# Designing a minibinder against a DUF6884 domain-containing protein

The target is a DUF6884 domain-containing protein, or possibly one domain of it.

Target sequence: MRVGLVACSASKLDHAAPARELYSSQLFRKASAYAAATCDQWFILSALHGLVAPESVLQPYDVRLGQLSPAERAQWRLNVSYQLQQQLGGASADVQLVALAGADYRGVLDLLPWPAEIPMQGLGIGQQLGFLTRELRQLGAAA

Starting binder sequence: DEEFEERAKEYQFMLSSLLKQLKTLRKKLKSGEGSGDDYEEFYVLFDQFFKYNYEYIELLKSA

The two are predicted to dock like this:
Amino acid sequence: MRVGLVACSASKLDHAAPARELYSSQLFRKASAYAAATCDQWFILSALHGLVAPESVLQPYDVRLGQLSPAERAQWRLNVSYQLQQQLGGASADVQLVALAGADYRGVLDLLPWPAEIPMQGLGIGQQLGFLTRELRQLGAAA
Amino acid sequence: DEEFEERAKEYQFMLSSLLKQLKTLRKKLKSGEGSGDDYEEFYVLFDQFFKYNYEYIELLKSA
Repeated sequence: MRVGLVACSASKLDHAAPARELYSSQLFRKASAYAAATCDQWFILSALHGLVAPESVLQPYDVRLGQLSPAERAQWRLNVSYQLQQQLGGASADVQLVALAGADYRGVLDLLPWPAEIPMQGLGIGQQLGFLTRELRQLGAAA
Repeated sequence: DEEFEERAKEYQFMLSSLLKQLKTLRKKLKSGEGSGDDYEEFYVLFDQFFKYNYEYIELLKSA
């Protein structure tokens, strides 16, 4: 079972929307589309709300993980790790994580027992957008 | 007070012990040496760690 983890974006719509629609950066839109196309489930990593289902209706907010203290980030990682294990029905050998998030958000992986792939590891922002654009084009052509 | 300090030390000891066990078990699981029972043990230990951490934070707020 492939499970996508997509980091939120600072840019958001100015009104309540399902989380999959709330975050308006190009990186988020492409990464969420990639996760939806290649994973059995996917979740959003929100600095404010923790682990968020894509269909959850949220108000716009202005909290970024980088604004949190080291202690607050550590607690955030613990909370998200707990939420994810609850969502997946406990630890399972058949889970493959797909992390589409920057280094700050990927800290959650340190507390999880499942293998994780990081498709955009080592890429700068422009390269990440290019990677996602190419992958999405290939997925659309194969479909 | 002395009772508060003793309880805080007990939590710190329990949390440190659970974290060590979680890290050891995680390494086993990530290396591919784990079984379904090991994943279940990780879940149980993590649940205990999370709950004790919550209690410890609440204890500190009461000081």

Every structure and every effect on binding described here is a computer prediction, presumably a reasonable guess but never a measurement.

## Step 1: Phe42Trp

Phe42, in the binder's second helix, rests against the target's Gln85 and Pro113. With tryptophan in its place, the modelled interface improves, and the change is kept.

Trp42 still meets Pro113, reaches the target's Leu111 and Leu112, and forms a hydrogen bond with Gln85. The larger ring probably covers more hydrophobic surface, while its NH offers a donor that phenylalanine lacks. This apparently outweighs two losses: the binder's Tyr39 leaves the target's Trp114, and its Asp47 no longer bonds to the target's Tyr82.

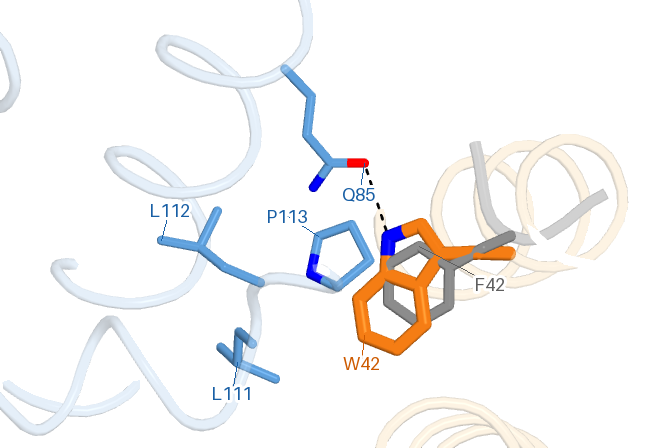
Phe42Trp beside the target's Gln85, Leu111, Leu112 and Pro113, with the old side chain gray, the new one orange and target residues blue. These views use one predicted model apiece and draw its polar contacts as dashes; the description keeps to bonds found in a majority of the models.

## Step 2: Asp47Pro

The binder's Asp47, in the second helix, now has no lasting contact with the target. The proline variant scores below the best design so far and is dropped.

Pro47 finds no partner either. Proline lacks the backbone NH that a helix needs, so it may distort the helix carrying most of the interface.

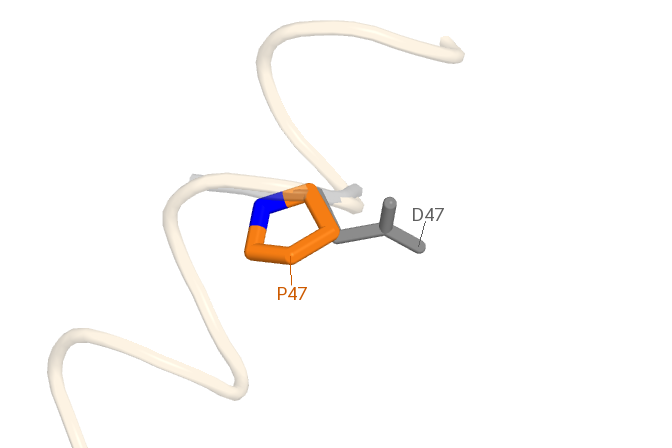
Asp47Pro, with no target residue near enough to draw.

## Step 3: Tyr43Met

Tyr43, also in the second helix, lies against the target's Gln85 and Ser92 and hydrogen-bonds to the serine. On changing it to methionine, the modelled interface deteriorates, so tyrosine stays.

Met43 touches the target's Gln85 and Gly89 and makes a backbone hydrogen bond with Gln85, but the Ser92 bond is gone. The binder's Trp42 also loses its Gln85 bond and its Leu111 contact. Although the first helix gains some contacts, they seem not to replace a side chain that can hydrogen-bond to the target's loop.

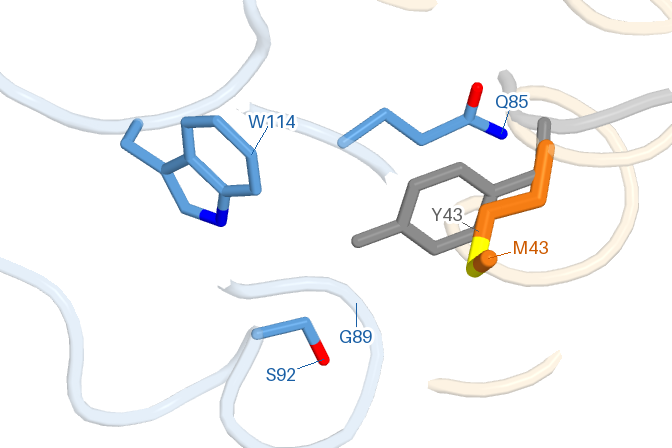
Tyr43Met with the target's Gln85, Gly89, Ser92 and Trp114.

## Step 4: Phe50Leu

Phe50, further along the second helix, sits against Leu78 and Tyr82 of a target helix. Leucine here scores far below the best design so far and is discarded.

The binder can no longer be placed reliably on the target, so there are no new contacts to interpret. One possibility is that this site needs a flat ring, which a branched aliphatic side chain imitates poorly.

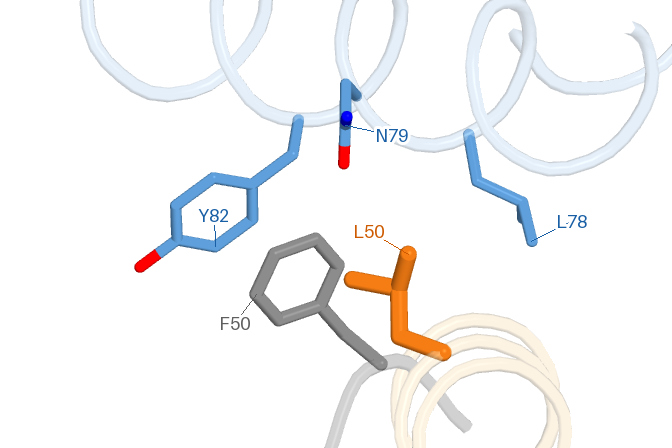
Phe50Leu with the target's Leu78, Asn79 and Tyr82.

## Step 5: Arg26Pro

From the binder's first helix, Arg26 hydrogen-bonds to the backbone of the target's Leu109 and Leu112 and forms a salt bridge with Asp110. With proline, the modelled interface deteriorates sharply, and the change is not kept.

The predicted placement of the binder again becomes uncertain. Backbone carbonyls at the end of a target helix suit a positively charged donor. Proline offers neither charge nor donor and may also kink the binder's helix.

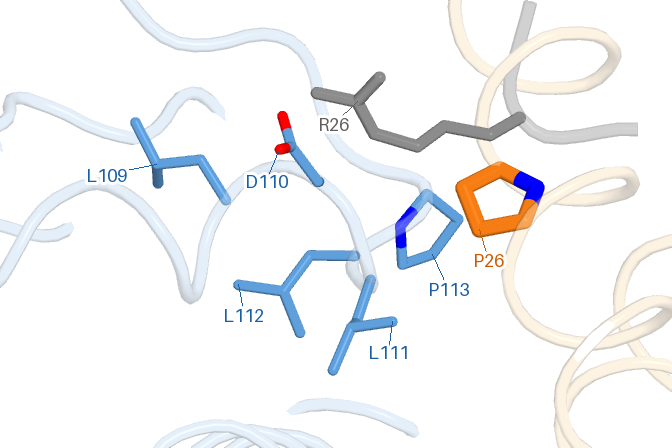
Arg26Pro with the target's Leu109, Asp110, Leu111, Leu112 and Pro113.

## Step 6: Lys30Val

Lys30, one turn further along the first helix, only grazes the target's Trp114. The valine variant scores above the best design so far and replaces it.

Val30 nestles against the target's Trp114 and Pro115, and the binder's Arg26 gains a contact with the target's Leu112. A compact nonpolar side chain probably suits these two rings better than a long, flexible, charged one.

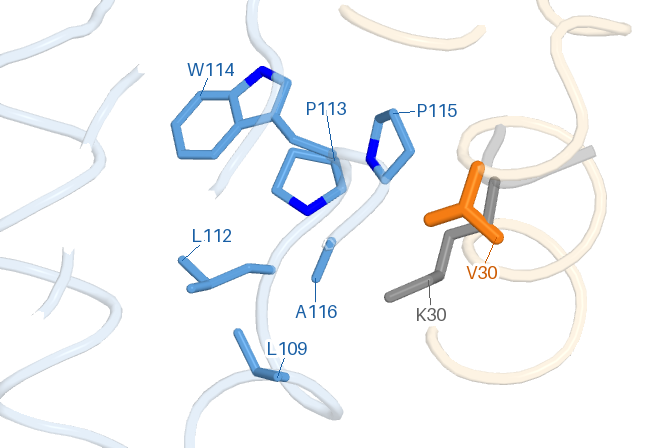
Lys30Val with the target's Leu109, Leu112, Pro113, Trp114, Pro115 and Ala116.

## Step 7: Phe46Trp

Phe46, in the middle of the second helix, contacts the target's Leu78, Ser81, Tyr82 and Gln85. Changing it to tryptophan makes the modelled interface deteriorate severely, so phenylalanine remains.

Trp46 keeps Leu78, Ser81 and Gln85 but trades Tyr82 for the target's Leu111, while the binder's Val30 picks up the target's Pro113. Phenylalanine may already fill this site, leaving a larger ring to sit awkwardly. The enlargement that helps at position 42 does not transfer one turn along.

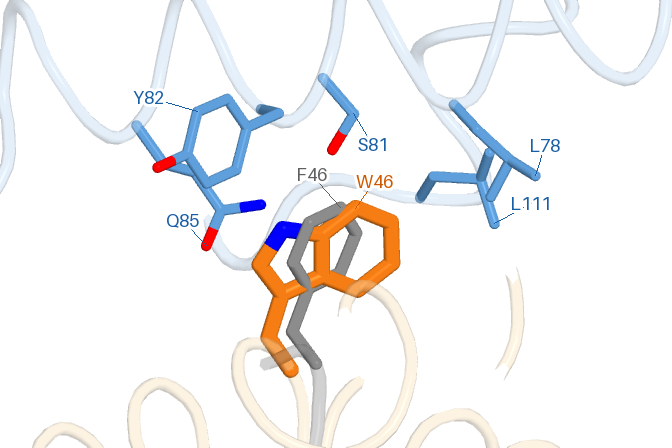
Phe46Trp with the target's Leu78, Ser81, Tyr82, Gln85 and Leu111.

## Step 8: Arg26Lys and Phe50His

The binder's Arg26 bonds to the backbone of the target's Leu109 and Leu112 and leans on Asp110, while its Phe50 meets the target's Leu78 and Tyr82. With lysine and histidine introduced together, the modelled interface improves, and both are carried forward.

Lys26 preserves both backbone bonds, and the binder's Lys23 now forms a salt bridge with Asp110. His50 keeps Leu78, gives up Tyr82 and hydrogen-bonds to the target's Gln75 and Asn79. The binder's Leu29 and Tyr39 leave the target's Pro113, with Tyr39 also shifting from Ala93 to Ala91. Histidine plausibly supplies the flat ring that leucine lacks and adds polar bonding, but neither change can be credited alone.

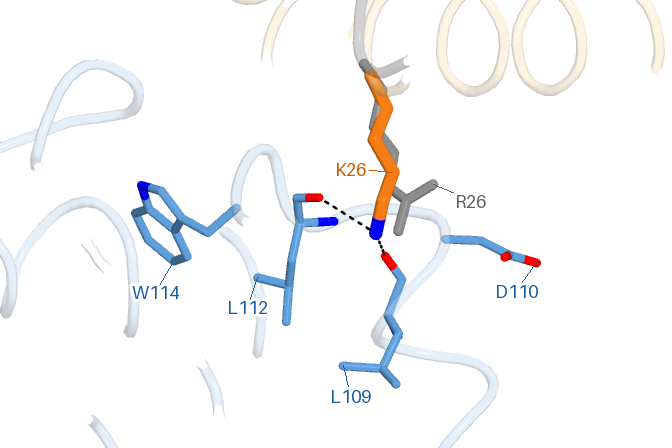
Arg26Lys with the target's Leu109, Asp110, Leu112 and Trp114.

## Step 9: Tyr43Phe and Tyr54Ile

In the second helix, Tyr43 now touches the target's Ala91 and hydrogen-bonds to its backbone, while Tyr54 just brushes the target's Gln75. The variant with phenylalanine and isoleucine scores far below the best design so far, and neither change is kept.

Phe43 lies against the target's Gln85, Ser92, Pro113 and Trp114 with no hydrogen bond, and Ile54 has no consistent partner. The binder's Leu29 and Tyr39 return to Pro113, and its Lys23 loses Asp110. Removing the Tyr43 hydroxyl may let the binder shift, though this pair alone cannot establish that.

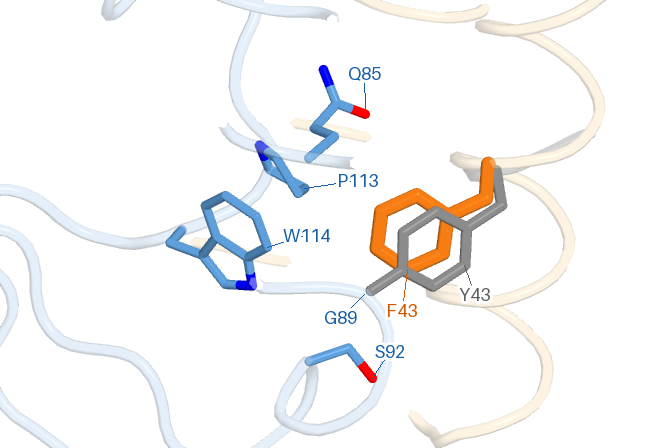
Tyr43Phe with the target's Gln85, Gly89, Ser92, Pro113 and Trp114, the old binder laid onto the new pose.

## Step 10: Tyr39Trp

Tyr39, early in the second helix, rests on the target's loop residues Ala91 and Ser92. With tryptophan, the modelled interface deteriorates greatly, and tyrosine is retained.

Trp39 contacts the target's Pro113 and Trp114 instead. The binder's Tyr43 loses its bond to Ala91, and its Lys23 loses the salt bridge to the target's Asp110. The bulkier ring seems to fit the Ala91 loop poorly.

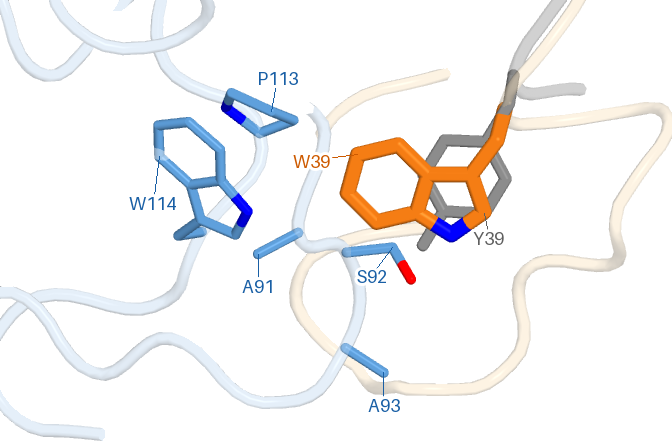
Tyr39Trp with the target's Ala91, Ser92, Ala93, Pro113 and Trp114.

## Step 11: Tyr39Trp and Ile57Leu

The same change at the binder's Tyr39, beside the target's Ala91 and Ser92, is paired with one at Ile57, which meets the target's Ala71 and Gln75 late in the second helix. This variant scores far below the best design so far and is dropped.

Trp39 touches Ser92 and Pro113, and Leu57 keeps only Gln75. Tryptophan probably accounts for the decline, since it does similar damage alone and misses Ala91 both times.

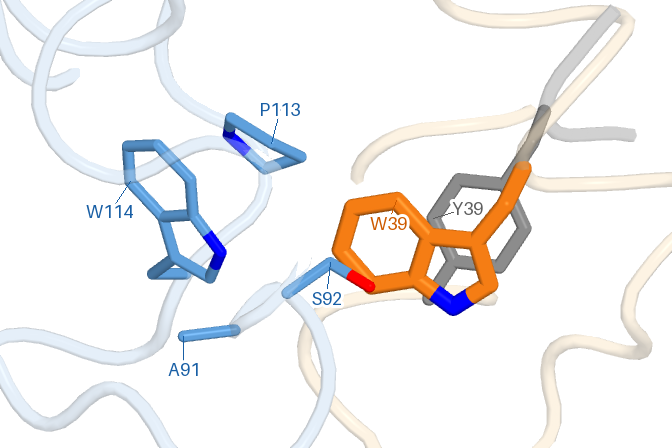
Tyr39Trp with the target's Ala91, Ser92, Pro113 and Trp114.

## Step 12: Thr24Ala

Thr24, in the binder's first helix, does not regularly touch the target. Alanine leaves the modelled interface essentially unchanged and is not adopted.

Ala24 makes no contact either. Alanine generally favors helices, but any such benefit goes unseen here.

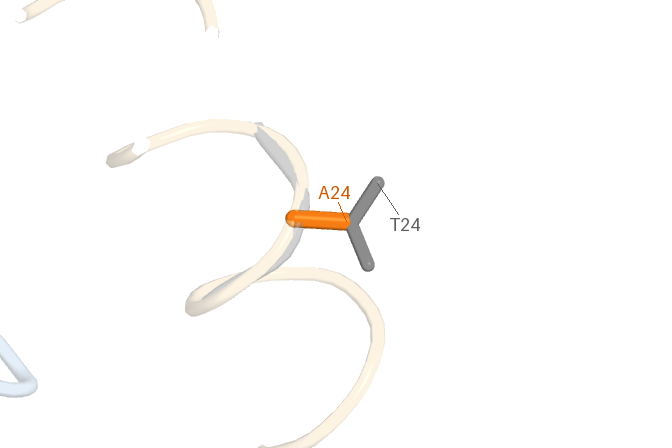
Thr24Ala, with no target residue close enough to show.

## Step 13: Ile57Leu

The binder's Ile57, against the target's Ala71 and Gln75, now changes to leucine on its own. The variant scores about level with the best design so far, and isoleucine stays.

Leu57 holds both contacts and adds the target's Glu72. Either branched hydrophobic residue appears adequate, which supports attributing the decline in step 11 to Trp39.

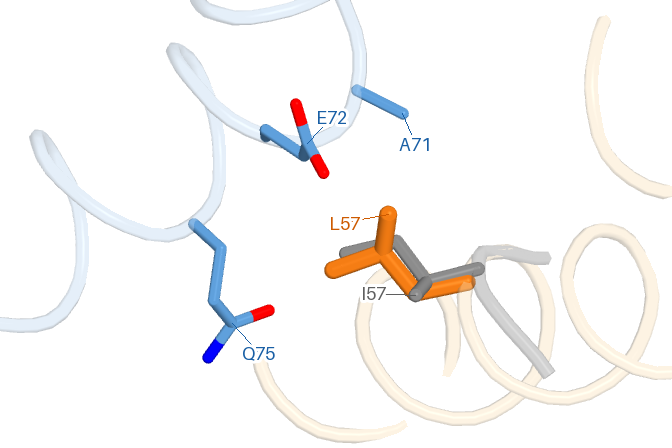
Ile57Leu with the target's Ala71, Glu72 and Gln75.

## Step 14: Asn53Ser

Asn53, in the second helix, hydrogen-bonds to the target's Gln75 and the backbone of Ala71, and also touches Leu78. Serine causes the modelled interface to deteriorate steeply and is rejected.

Ser53 only skims Leu78. The binder's His50 also loses its bonds to the target's Gln75 and Asn79, and its Lys23 loses the salt bridge to Asp110. Serine is probably too short to replace an amide that can both donate and accept hydrogen bonds, and the neighboring polar network seems to depend on that amide.

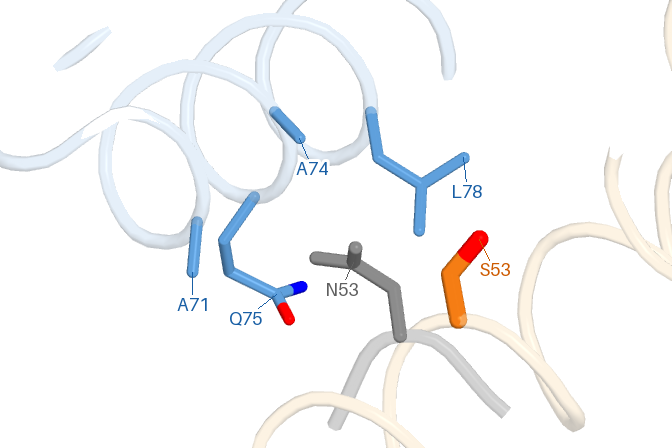
Asn53Ser with the target's Ala71, Ala74, Gln75 and Leu78.

## Step 15: Gln12Arg

Gln12, in the binder's first helix, has no stable partner on the target. With arginine, the modelled interface neither improves nor deteriorates appreciably, so glutamine remains.

Arg12 also stays clear of the target, presumably leaving its added charge with little to act on.

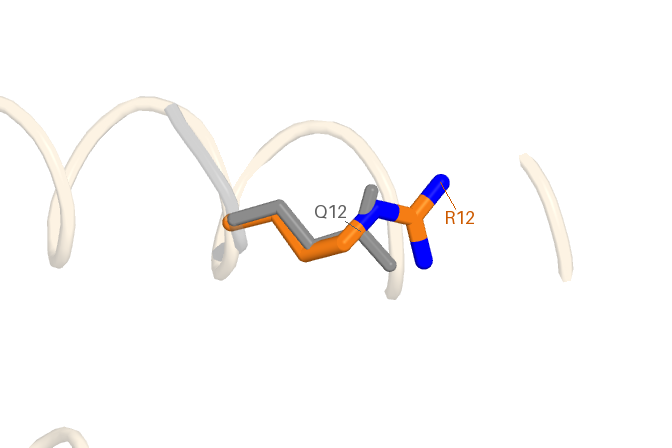
Gln12Arg, with no target residue within drawing range.

## Step 16: Tyr54Ile

The binder's Tyr54, in faint contact with the target's Gln75, changes to isoleucine alone. The result scores about the same as the best design so far and is not carried forward.

Ile54 likewise just brushes Gln75, and the binder's His50 loses its bond to the target's Asn79 at no evident cost. This points to Tyr43Phe as the likely cause of the decline in step 9. Both methionine and phenylalanine lack the hydroxyl that position 43 appears to need.

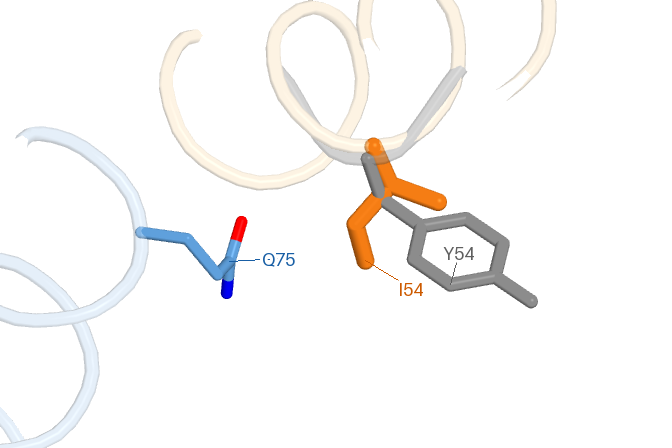
Tyr54Ile with the target's Gln75.

## Step 17: Ile57Met

The binder's Ile57, beside the target's Ala71 and Gln75, changes to methionine. The variant scores below the best design so far, and isoleucine is kept.

Met57 touches the target's Ala71, Glu72 and Gln75, just as Leu57 does, so the contacts do not explain the difference. The greater flexibility of an unbranched side chain may be a cost.

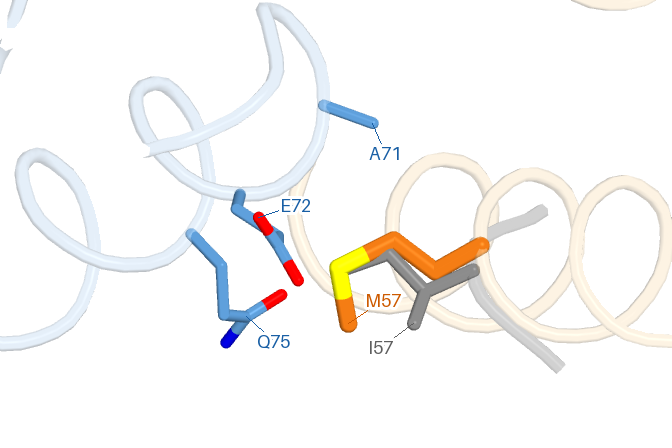
Ile57Met with the target's Ala71, Glu72 and Gln75.

## The final design

The best design overall comes from step 8 and carries Arg26Lys, Lys30Val, Phe42Trp and Phe50His. It scores far above the starting design, and its interface is predicted with confidence.

Final binder sequence: DEEFEERAKEYQFMLSSLLKQLKTLKKKLVSGEGSGDDYEEWYVLFDQFHKYNYEYIELLKSA

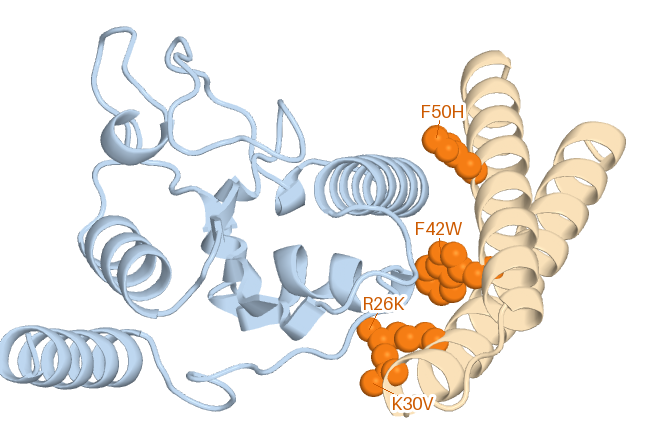
The whole final complex, with the target pale blue, the binder pale orange and side chains that differ from the start as orange spheres.

## What this target wants from a binder

Along the target helix running from Ala71 to Gln85, the predictions favor closely fitted rings followed by polar groups. Binder position 42 suits tryptophan, which bonds to the target's Gln85 and reaches across to Leu111, Leu112 and Pro113. Position 46 suits phenylalanine, which shares the target's Leu78 with the binder's untested Phe49. Position 50 appears to want a flat ring, either phenylalanine or histidine, the latter tested only together with Lys26. Position 53 favors asparagine, and position 57 isoleucine or leucine.

At the target's Ala91 loop, the predictions favor tyrosines at binder positions 39 and 43, with the hydroxyl at 43 probably important. In the binder's first helix, they favor a positively charged donor at 26 for the target's Leu109 and Leu112 backbone, and a compact hydrophobic residue at 30 for Trp114 and Pro115. The binder's Lys23 adds a modelled salt bridge to the target's Asp110, while positions 12, 24 and 54 tolerate the changes tried.

The predictions disfavor proline within the binder's helices, tryptophan at 39 or 46, loss of the hydroxyl at 43, leucine at 50, serine at 53 and methionine at 57.